Minibinder design against a GyrI-like domain

A tryptophan on a loop was the most distinctive residue of this site on the GyrI-like domain-containing protein from a Holophagales bacterium. The starting design was a helical minibinder of 94 residues. Every structure and binding outcome described here was computed, not measured.

Target sequence: MTEISIVTVEEKPLLAARTSATFTEVPAKLLPLMERVGAFVREHGVEGAGQDVWFYREVSGDRMEVDVGVQVPASTQAAEGLVRSATPAGRCAHAVLHGDYSEIPGVHQAIHQWCAEQNLVLAGPCWELYGDWHDDPAKRRTDMYHLLA

Starting binder: SSKEEAEEVAEEVISRIRKLIKNFLEGKISKNRLLRNVDMYLEALIYMYNIEALQEQADEFIDELLEIIDDMDEEEAEELLKKFYSALQKILSQ

Computed backbone of the complex, before any changes:
């Protein structure tokens, strides 16, 4: 059962690979970037690194401007073609998925529908925060955030 | 055709999984990151490209990968990948 609620979040710095992708390009284009950023963090021993984040700064039709990143301390310096980014502070519609990654699009759709029913306006930016993989899908956690206007 | 398109996508996903396994064997990514990204590629293949008949085969692939992951070499991983790709091609020939 997906529960959607309003939360207030703080800005979170990211170290990211920045790209533009269409909806159909997402797995093929973003997953290699996720691995590139993860490898950088591992190789350089970035202290205080947190979770992987796919940050959709802008979604327009089937085109998305995306930062594929890892949460890092604000002092972290970018290198090797990576950029410093941040997920925005503010009020968000928030849902937690415990399940298969294939369920993520449906949760985003549920958030859009819920916001419409609540007369809440989405600002546009949204992001996915990835927990660890588990063999049991019910133990996998993915947080989805949609910034409110 | 949509059948030929599905084969091209499947071939790309297998190629990317192969690269992930190589990175894991070289110590560049953790076991957990390997398994997560493999699963994400397989879930994307099934969901976004409408190949739902593959769910059982994808589950079997991950189970078999889990069985060998701690002591596999590149050749053993390649044999598993070829088995999975062959299963995919069999489904597509239906």
């Amino acid at each position: 059962m997906t529960e959607i609620s309003i939360v207030t979040v703080e800005e979170k710095p990211l170290l990211a690979a920045r790209t533009s992708a269409t909806f159909t390009e997402v797995p093929a284009k973003l997953l290699p970037l996720m691995e590139r950023v993860g490898a950088f963090v591992r190789e350089h021993g970035v202290e205080g690194a947190g979770q992987d984040v796919w940050f959709y700064r802008e979604v327009s039709g089937d085109r998305m401007e995306v930062d594929v990143g890892v949460q890092v301390p604000a002092s972290t310096q970018a290198a090797e073609g990576l950029v410093r980014s941040a997920t925005p502070a503010g009020r968000c519609a928030h849902a937690v998925l415990h399940g298969d990654y294939s369920e993520i699009p449906g949760v985003h759709q549920a958030i859009h529908q819920w916001c419409a029913e609540q007369n809440l306006v989405l600002a546009g930016p949204c992001w996915e925060l990835y927990g660890d993989w588990h063999d049991d899908p019910a133990k996998r956690r993915t947080d989805m955030y949609h910034l409110l206007a | 055709s949509s059948k030929e398109e599905a084969e091209e996508v499947a071939e790309e996903v297998i190629s990317r999984i192969r690269k992930l396994i190589k990175n894991f064997l070289e110590g560049k990514i953790s076991k957990n990151r390997l398994l997560r990204n493999v699963d994400m590629y397989l879930e994307a293949l099934i969901y976004m490209y409408n190949i739902e008949a593959l769910q059982e085969q994808a589950d079997e692939f991950i189970d078999e990968l889990l069985e060998i992951i701690d002591d596999m070499d590149e050749e053993e991983a390649e044999e598993l990948l070829k088995k999975f790709y062959s299963a995919l091609q069999k489904i597509l020939s239906q």

The binder's second helix ran from that tryptophan, the target's Trp133, past a nonpolar patch formed by Leu31, Met34, Trp54, Tyr101 and Tyr130, and on to Pro27. The binder's first helix lay against the target's Pro32 and Glu35. Each variant was made from the running best and compared with it, and all swaps were in the binder.

1. In the model, E12W, L20R and M40L together rendered the binder far less sticky toward the target. Trp12 in the first helix lay against the target's Ala28 and Pro32, and Arg20 added a salt bridge to its Glu35. In the second helix, however, Leu40 fell short of the target's Trp54 and Tyr130, which the longer methionine had reached. Poorer filling of that patch was a plausible cause, though no swap was tested alone.

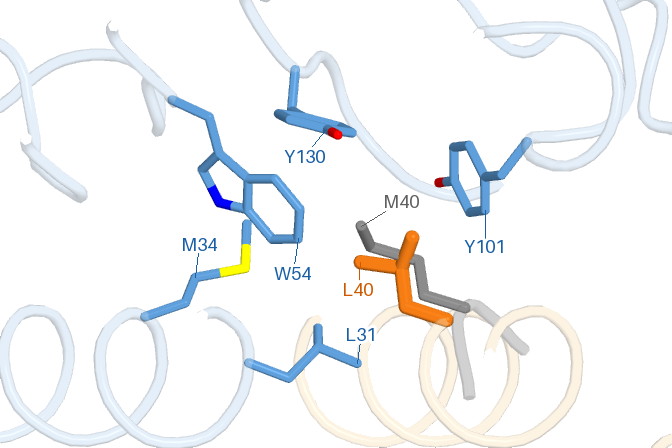
M40L beside the target's Leu31, Met34, Trp54, Tyr101 and Tyr130, with the old side chain gray, the new one orange and target residues blue. Dashes in these pictures mark polar contacts in a single prediction; the discussion ignores those that don't recur across predictions.

2. It seemed that E43R left predicted affinity about where it was. The binder's Glu43, in the second helix, had sat near the like-charged Asp100 of the target while hydrogen bonding to its Ser102. Arginine made a salt bridge with Asp100 but gave up Ser102, and the two effects may have cancelled. The starting design remained the running best.

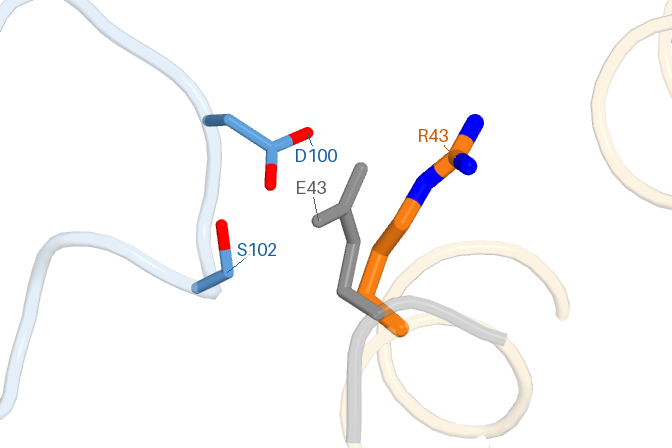
E43R near the target's Asp100 and Ser102.

3. R33D, R36Q and D39L, all within the binding region of the second helix, strongly disfavored predicted binding. The binder's two arginines had formed salt bridges with the target's Asp52, while its Asp39 had paired with the target's Arg140 and hydrogen bonded to Trp133. The variant could not be placed reliably, so its new contacts were unknown. Removing these complementary charges together probably cost the helix its anchorage.

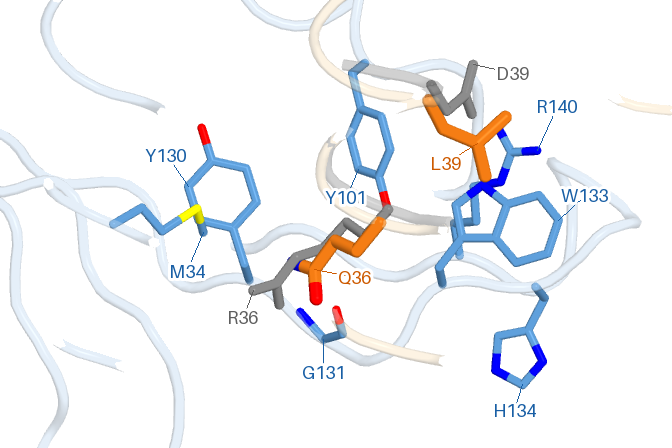
R36Q and D39L, with the variant laid onto the earlier design's pose, near the target's Tyr101, Trp133 and Arg140.

4. When L35F, R36N and Y47Q were introduced into the second helix, the predicted verdict was severe impairment. Phe35 lay against the target's Trp133, as leucine had. The short, neutral Asn36 hydrogen bonded to the target's Tyr101 but lost Asp52 and Trp133. Gln47 only grazed the target's Ser102, whereas tyrosine had covered both Ser102 and Pro105. Either loss could have contributed.

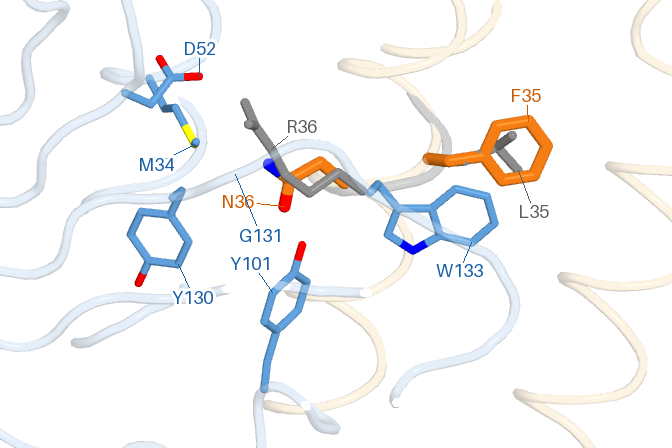
R36N and L35F near the target's Asp52, Tyr101 and Trp133.

5. As modelled, E12V rendered the binder stickier toward the target. Glu12 in the first helix had hardly reached the target's Ala28, whereas valine settled against it. A compact nonpolar side chain presumably suited alanine's methyl group better than a carboxylate did. This variant became the running best.

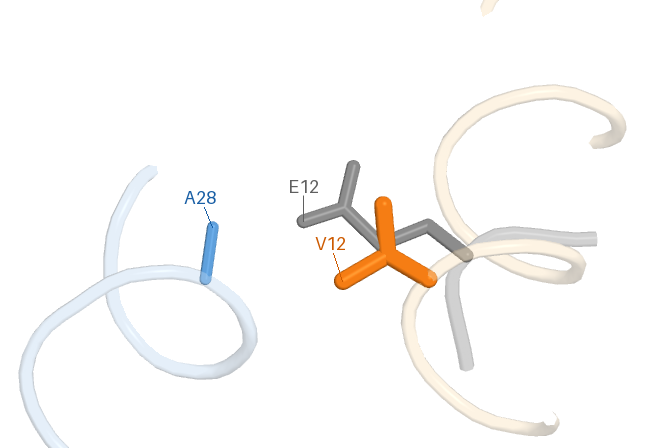
E12V next to the target's Ala28.

6. L35M appeared to leave computed affinity essentially where it was. Both side chains rested on the target's Trp133 from the second helix, suggesting that either aliphatic group could cover this part of the ring. Leucine was retained.

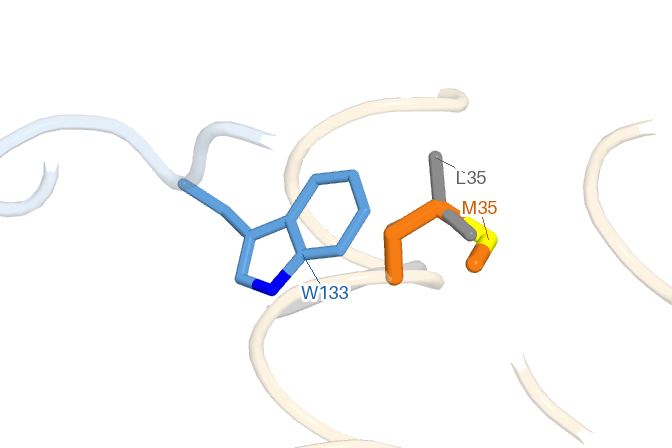
L35M against the target's Trp133.

7. V9T, R36K and N37Y within the binding region favored predicted binding. Thr9 in the first helix kept valine's contact with the target's Pro27. In the second helix, Lys36 preserved the salt bridge to the target's Asp52 and the packing on Trp133, left Tyr101, and hydrogen bonded to the backbone of Gly131. Tyr37 spread over the target's Met34 and Glu35, which asparagine had scarcely reached. Broader coverage with the charge pair intact may have explained the gain, and all three swaps entered the running best.

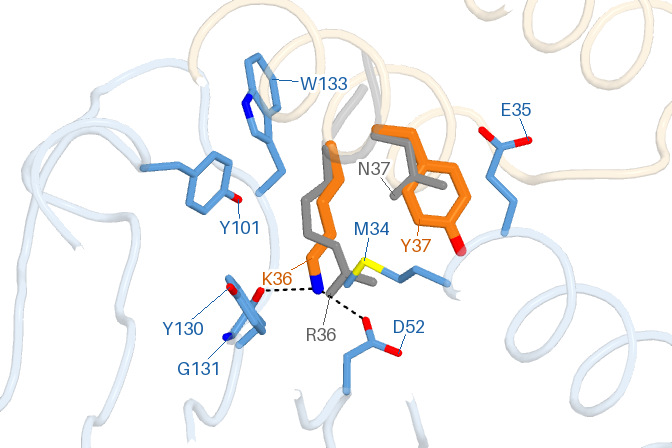
R36K and N37Y near the target's Met34, Glu35, Asp52, Gly131 and Trp133.

8. With N32D, D39E and A44T introduced into the second helix, the computed verdict was impairment. Asp32 kept the hydrogen bond to the backbone of the target's Trp133 but brought a negative charge near its Asp132. Glu39 retained the bonds to the target's Trp133 and Arg140, yet lay close to its Asp100. Thr44 packed against the target's Pro27, while the binder's Thr9 and Val12 lost their contacts. Charge repulsion and a loosened first helix were both possible causes.

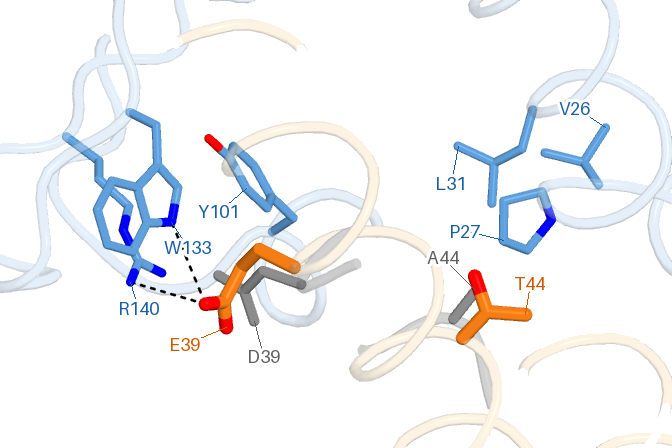
D39E and A44T near the target's Pro27, Tyr101, Trp133 and Arg140.

9. In the prediction, A44P, M48F and L66V rendered the binder much less sticky. Pro44 touched the target's Pro27, but proline lacks an amide hydrogen and may have distorted the second helix. One turn along, Phe48 made no lasting contact where methionine had fitted against the target's Phe23, Thr24 and Pro27. Val66 in the third helix kept the target's Trp133 but not Asp135. The binder's Thr9 and Val12 again came away.

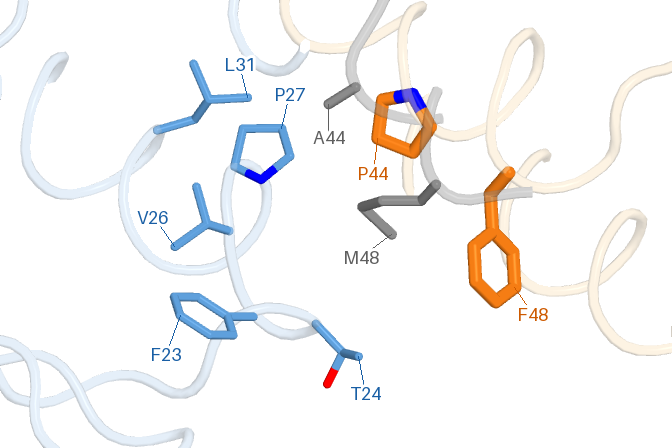
M48F and A44P near the target's Phe23, Thr24, Val26, Pro27 and Leu31.

10. K31R seemed to leave predicted affinity much as it was. Neither side chain at this second-helix position made steady contact with the target, and the charge was conserved. The binder's Met48 lost touch with the target's Phe23, with no evident cost. Lysine stayed in the running best.

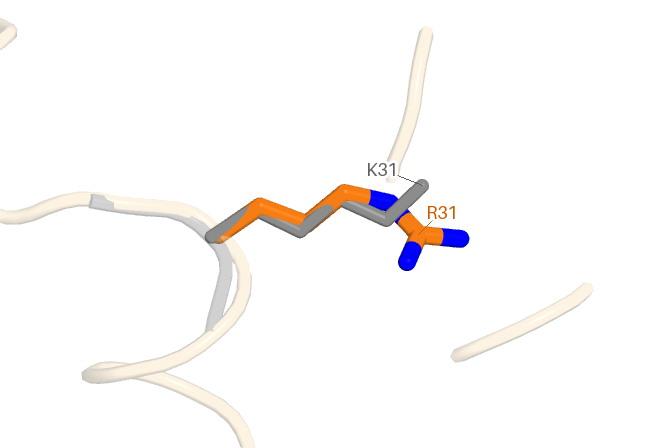
K31R, with no target residue close enough to be drawn.

11. L20K, R33V and L66G in the binding region disfavored modelled binding. Lys20 gained a salt bridge with the target's Glu35 but sat near its positive Arg42. Val33 gave up arginine's salt bridge to the target's Asp52 and offered little packing in return. Gly66 left the target's Trp133 and Asp135 and may also have weakened the third helix. Backbone hydrogen bonds involving the target's Arg42 and Trp133 disappeared too, so no single cause stood out.

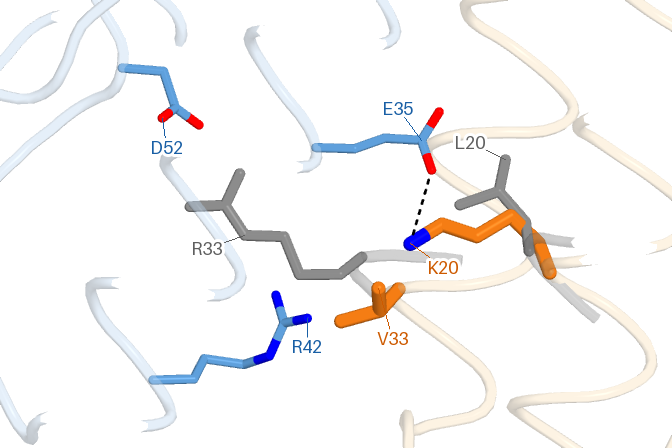
L20K and R33V near the target's Glu35, Arg42 and Asp52.

12. When I29L, R33W and E43V were introduced, the predicted verdict was improvement. Leu29, in the loop before the second helix, only brushed the target's Arg42, like isoleucine before it. Trp33 traded the salt bridge for packing against the target's Arg42 and Asp52, so a broad ring could apparently stand in for a charge here. Val43 lost the hydrogen bond to the target's Ser102 but still packed on Tyr101 and Ser102, with no acid beside Asp100. Relieved repulsion may have helped, although E43R had also removed the acid without benefit. All three swaps were carried into the running best.

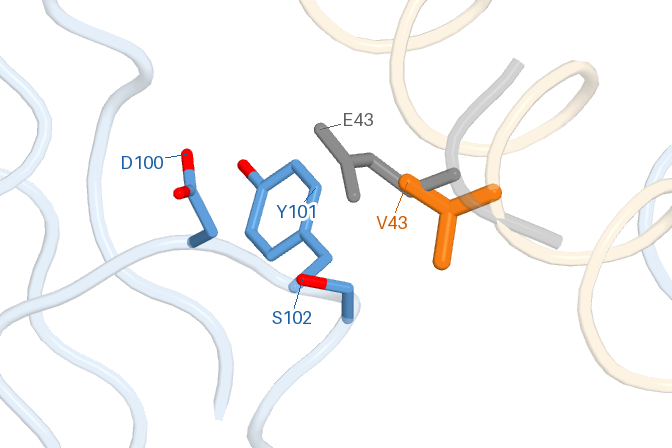
E43V near the target's Asp100, Tyr101 and Ser102.

13. By computation, Y41M rendered the binder far less sticky toward the target. Tyr41 in the second helix had covered the target's Leu31, Pro32 and Glu35 and hydrogen bonded to Glu35. Methionine reached only Leu31. As the sole swap, it showed that the position mattered, probably through both the ring's breadth and its hydroxyl group.

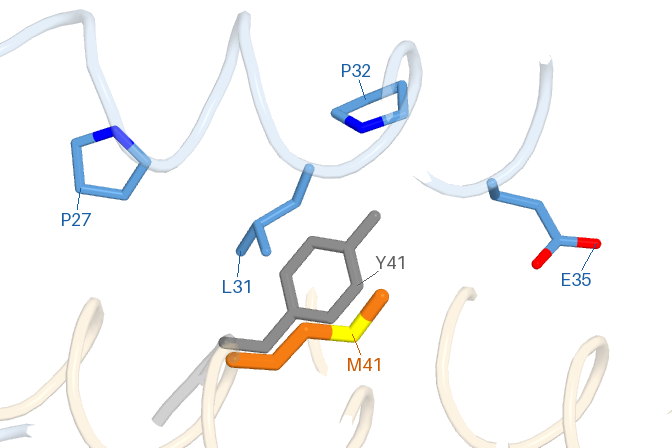
Y41M near the target's Pro27, Leu31, Pro32 and Glu35.

14. It seemed that L20F left predicted affinity much lower. Phenylalanine packed on the target's Glu35 just as leucine had, so the local contact did not explain the drop. Elsewhere, the binder's Val12, Arg16 and Trp33 parted from the target's Ala28, Pro32 and Arg42, respectively. The bulkier ring may have unseated the first helix.

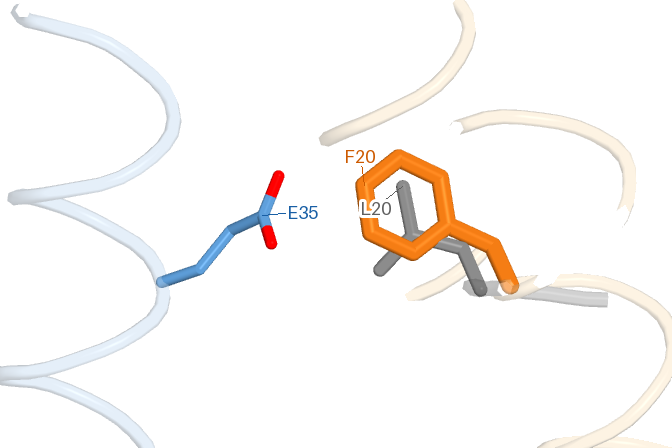
L20F beside the target's Glu35.

15. L20K, L45F and Y49F within the binding region heavily disfavored computed binding. Lys20 again paired with the target's Glu35, but the binder's Arg16 and Trp33 lost packing contacts. In the second helix, Phe45 remained as marginal to the target's Pro27 as leucine had been. Phe49 lacked the hydroxyl that had bonded to the backbone of the target's Thr24, and it lost that residue altogether. Losing this tether and disturbing position 20 could both have contributed.

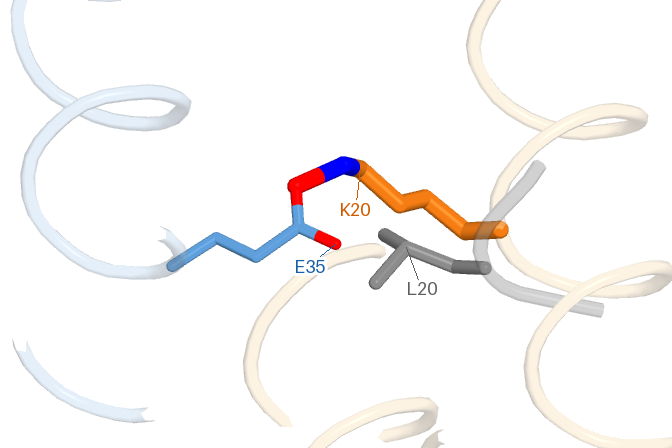
L20K beside the target's Glu35.

16. With L20K, K31R and M48A introduced, the predicted verdict was a large impairment. Lys20 and Arg31 formed salt bridges with the target's Glu35 and Asp135, but Ala48 was too short to replace methionine against its Phe23, Thr24 and Val26. The binder shifted, and its Thr9, Val12 and Arg16 lost their packing. Since K31R alone had been neutral, the other two swaps were the likelier causes.

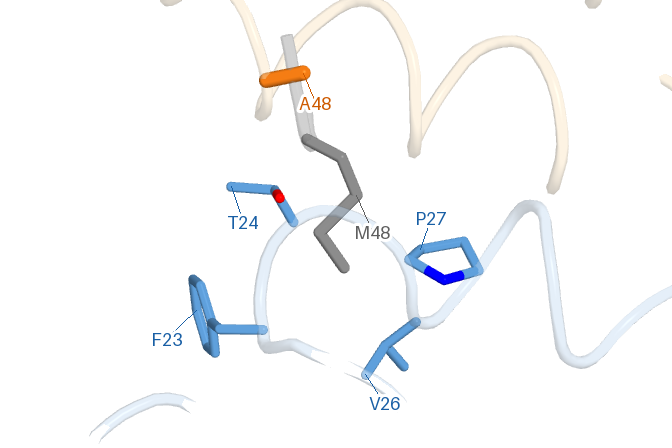
M48A near the target's Phe23, Thr24, Val26 and Pro27.

The best design overall was variant 12, which carried V9T, E12V, I29L, R33W, R36K, N37Y and E43V. Its interface was modelled with confidence, and it was predicted to bind far better than the start.

Final binder: SSKEEAEETAEVVISRIRKLIKNFLEGKLSKNWLLKYVDMYLVALIYMYNIEALQEQADEFIDELLEIIDDMDEEEAEELLKKFYSALQKILSQ

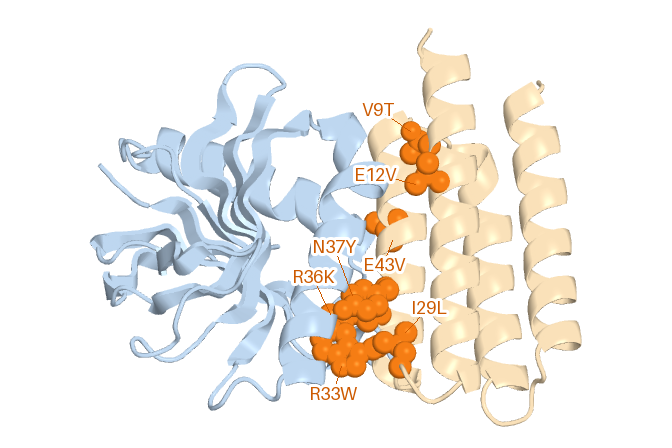
The whole final complex, with the target pale blue, the binder pale orange and side chains that differ from the start as orange spheres.

The predictions favored a binder whose second helix carried most of the interface. Single swaps gave the clearest evidence: a compact nonpolar residue at binder position 12 against the target's Ala28, tyrosine at 41 over its Leu31, Pro32 and Glu35, and leucine rather than phenylalanine at 20. Leucine or methionine served at binder position 35 against the target's Trp133, and position 31 accepted lysine or arginine.

Combined swaps suggested the rest, less certainly. The favored designs had a long positive side chain at binder position 36 for the target's Asp52, aspartate at 39 for its Arg140 and Trp133, and asparagine at 32 and leucine at 66 beside that tryptophan. Flexible methionines at binder positions 40 and 48 filled the nonpolar patches. Aromatic rings at 33, 37, 47 and 49 added coverage, and valine suited 43.

The changes to avoid, on these predictions, were shortening the methionines, dropping the tyrosine hydroxyls at 41 and 49, adding acids near the target's Asp100 or Asp132, and putting proline or glycine into the helices. Every variant that replaced the binder's Leu20 fared worse, even with a new salt bridge, and added charge pairs never made up for lost packing.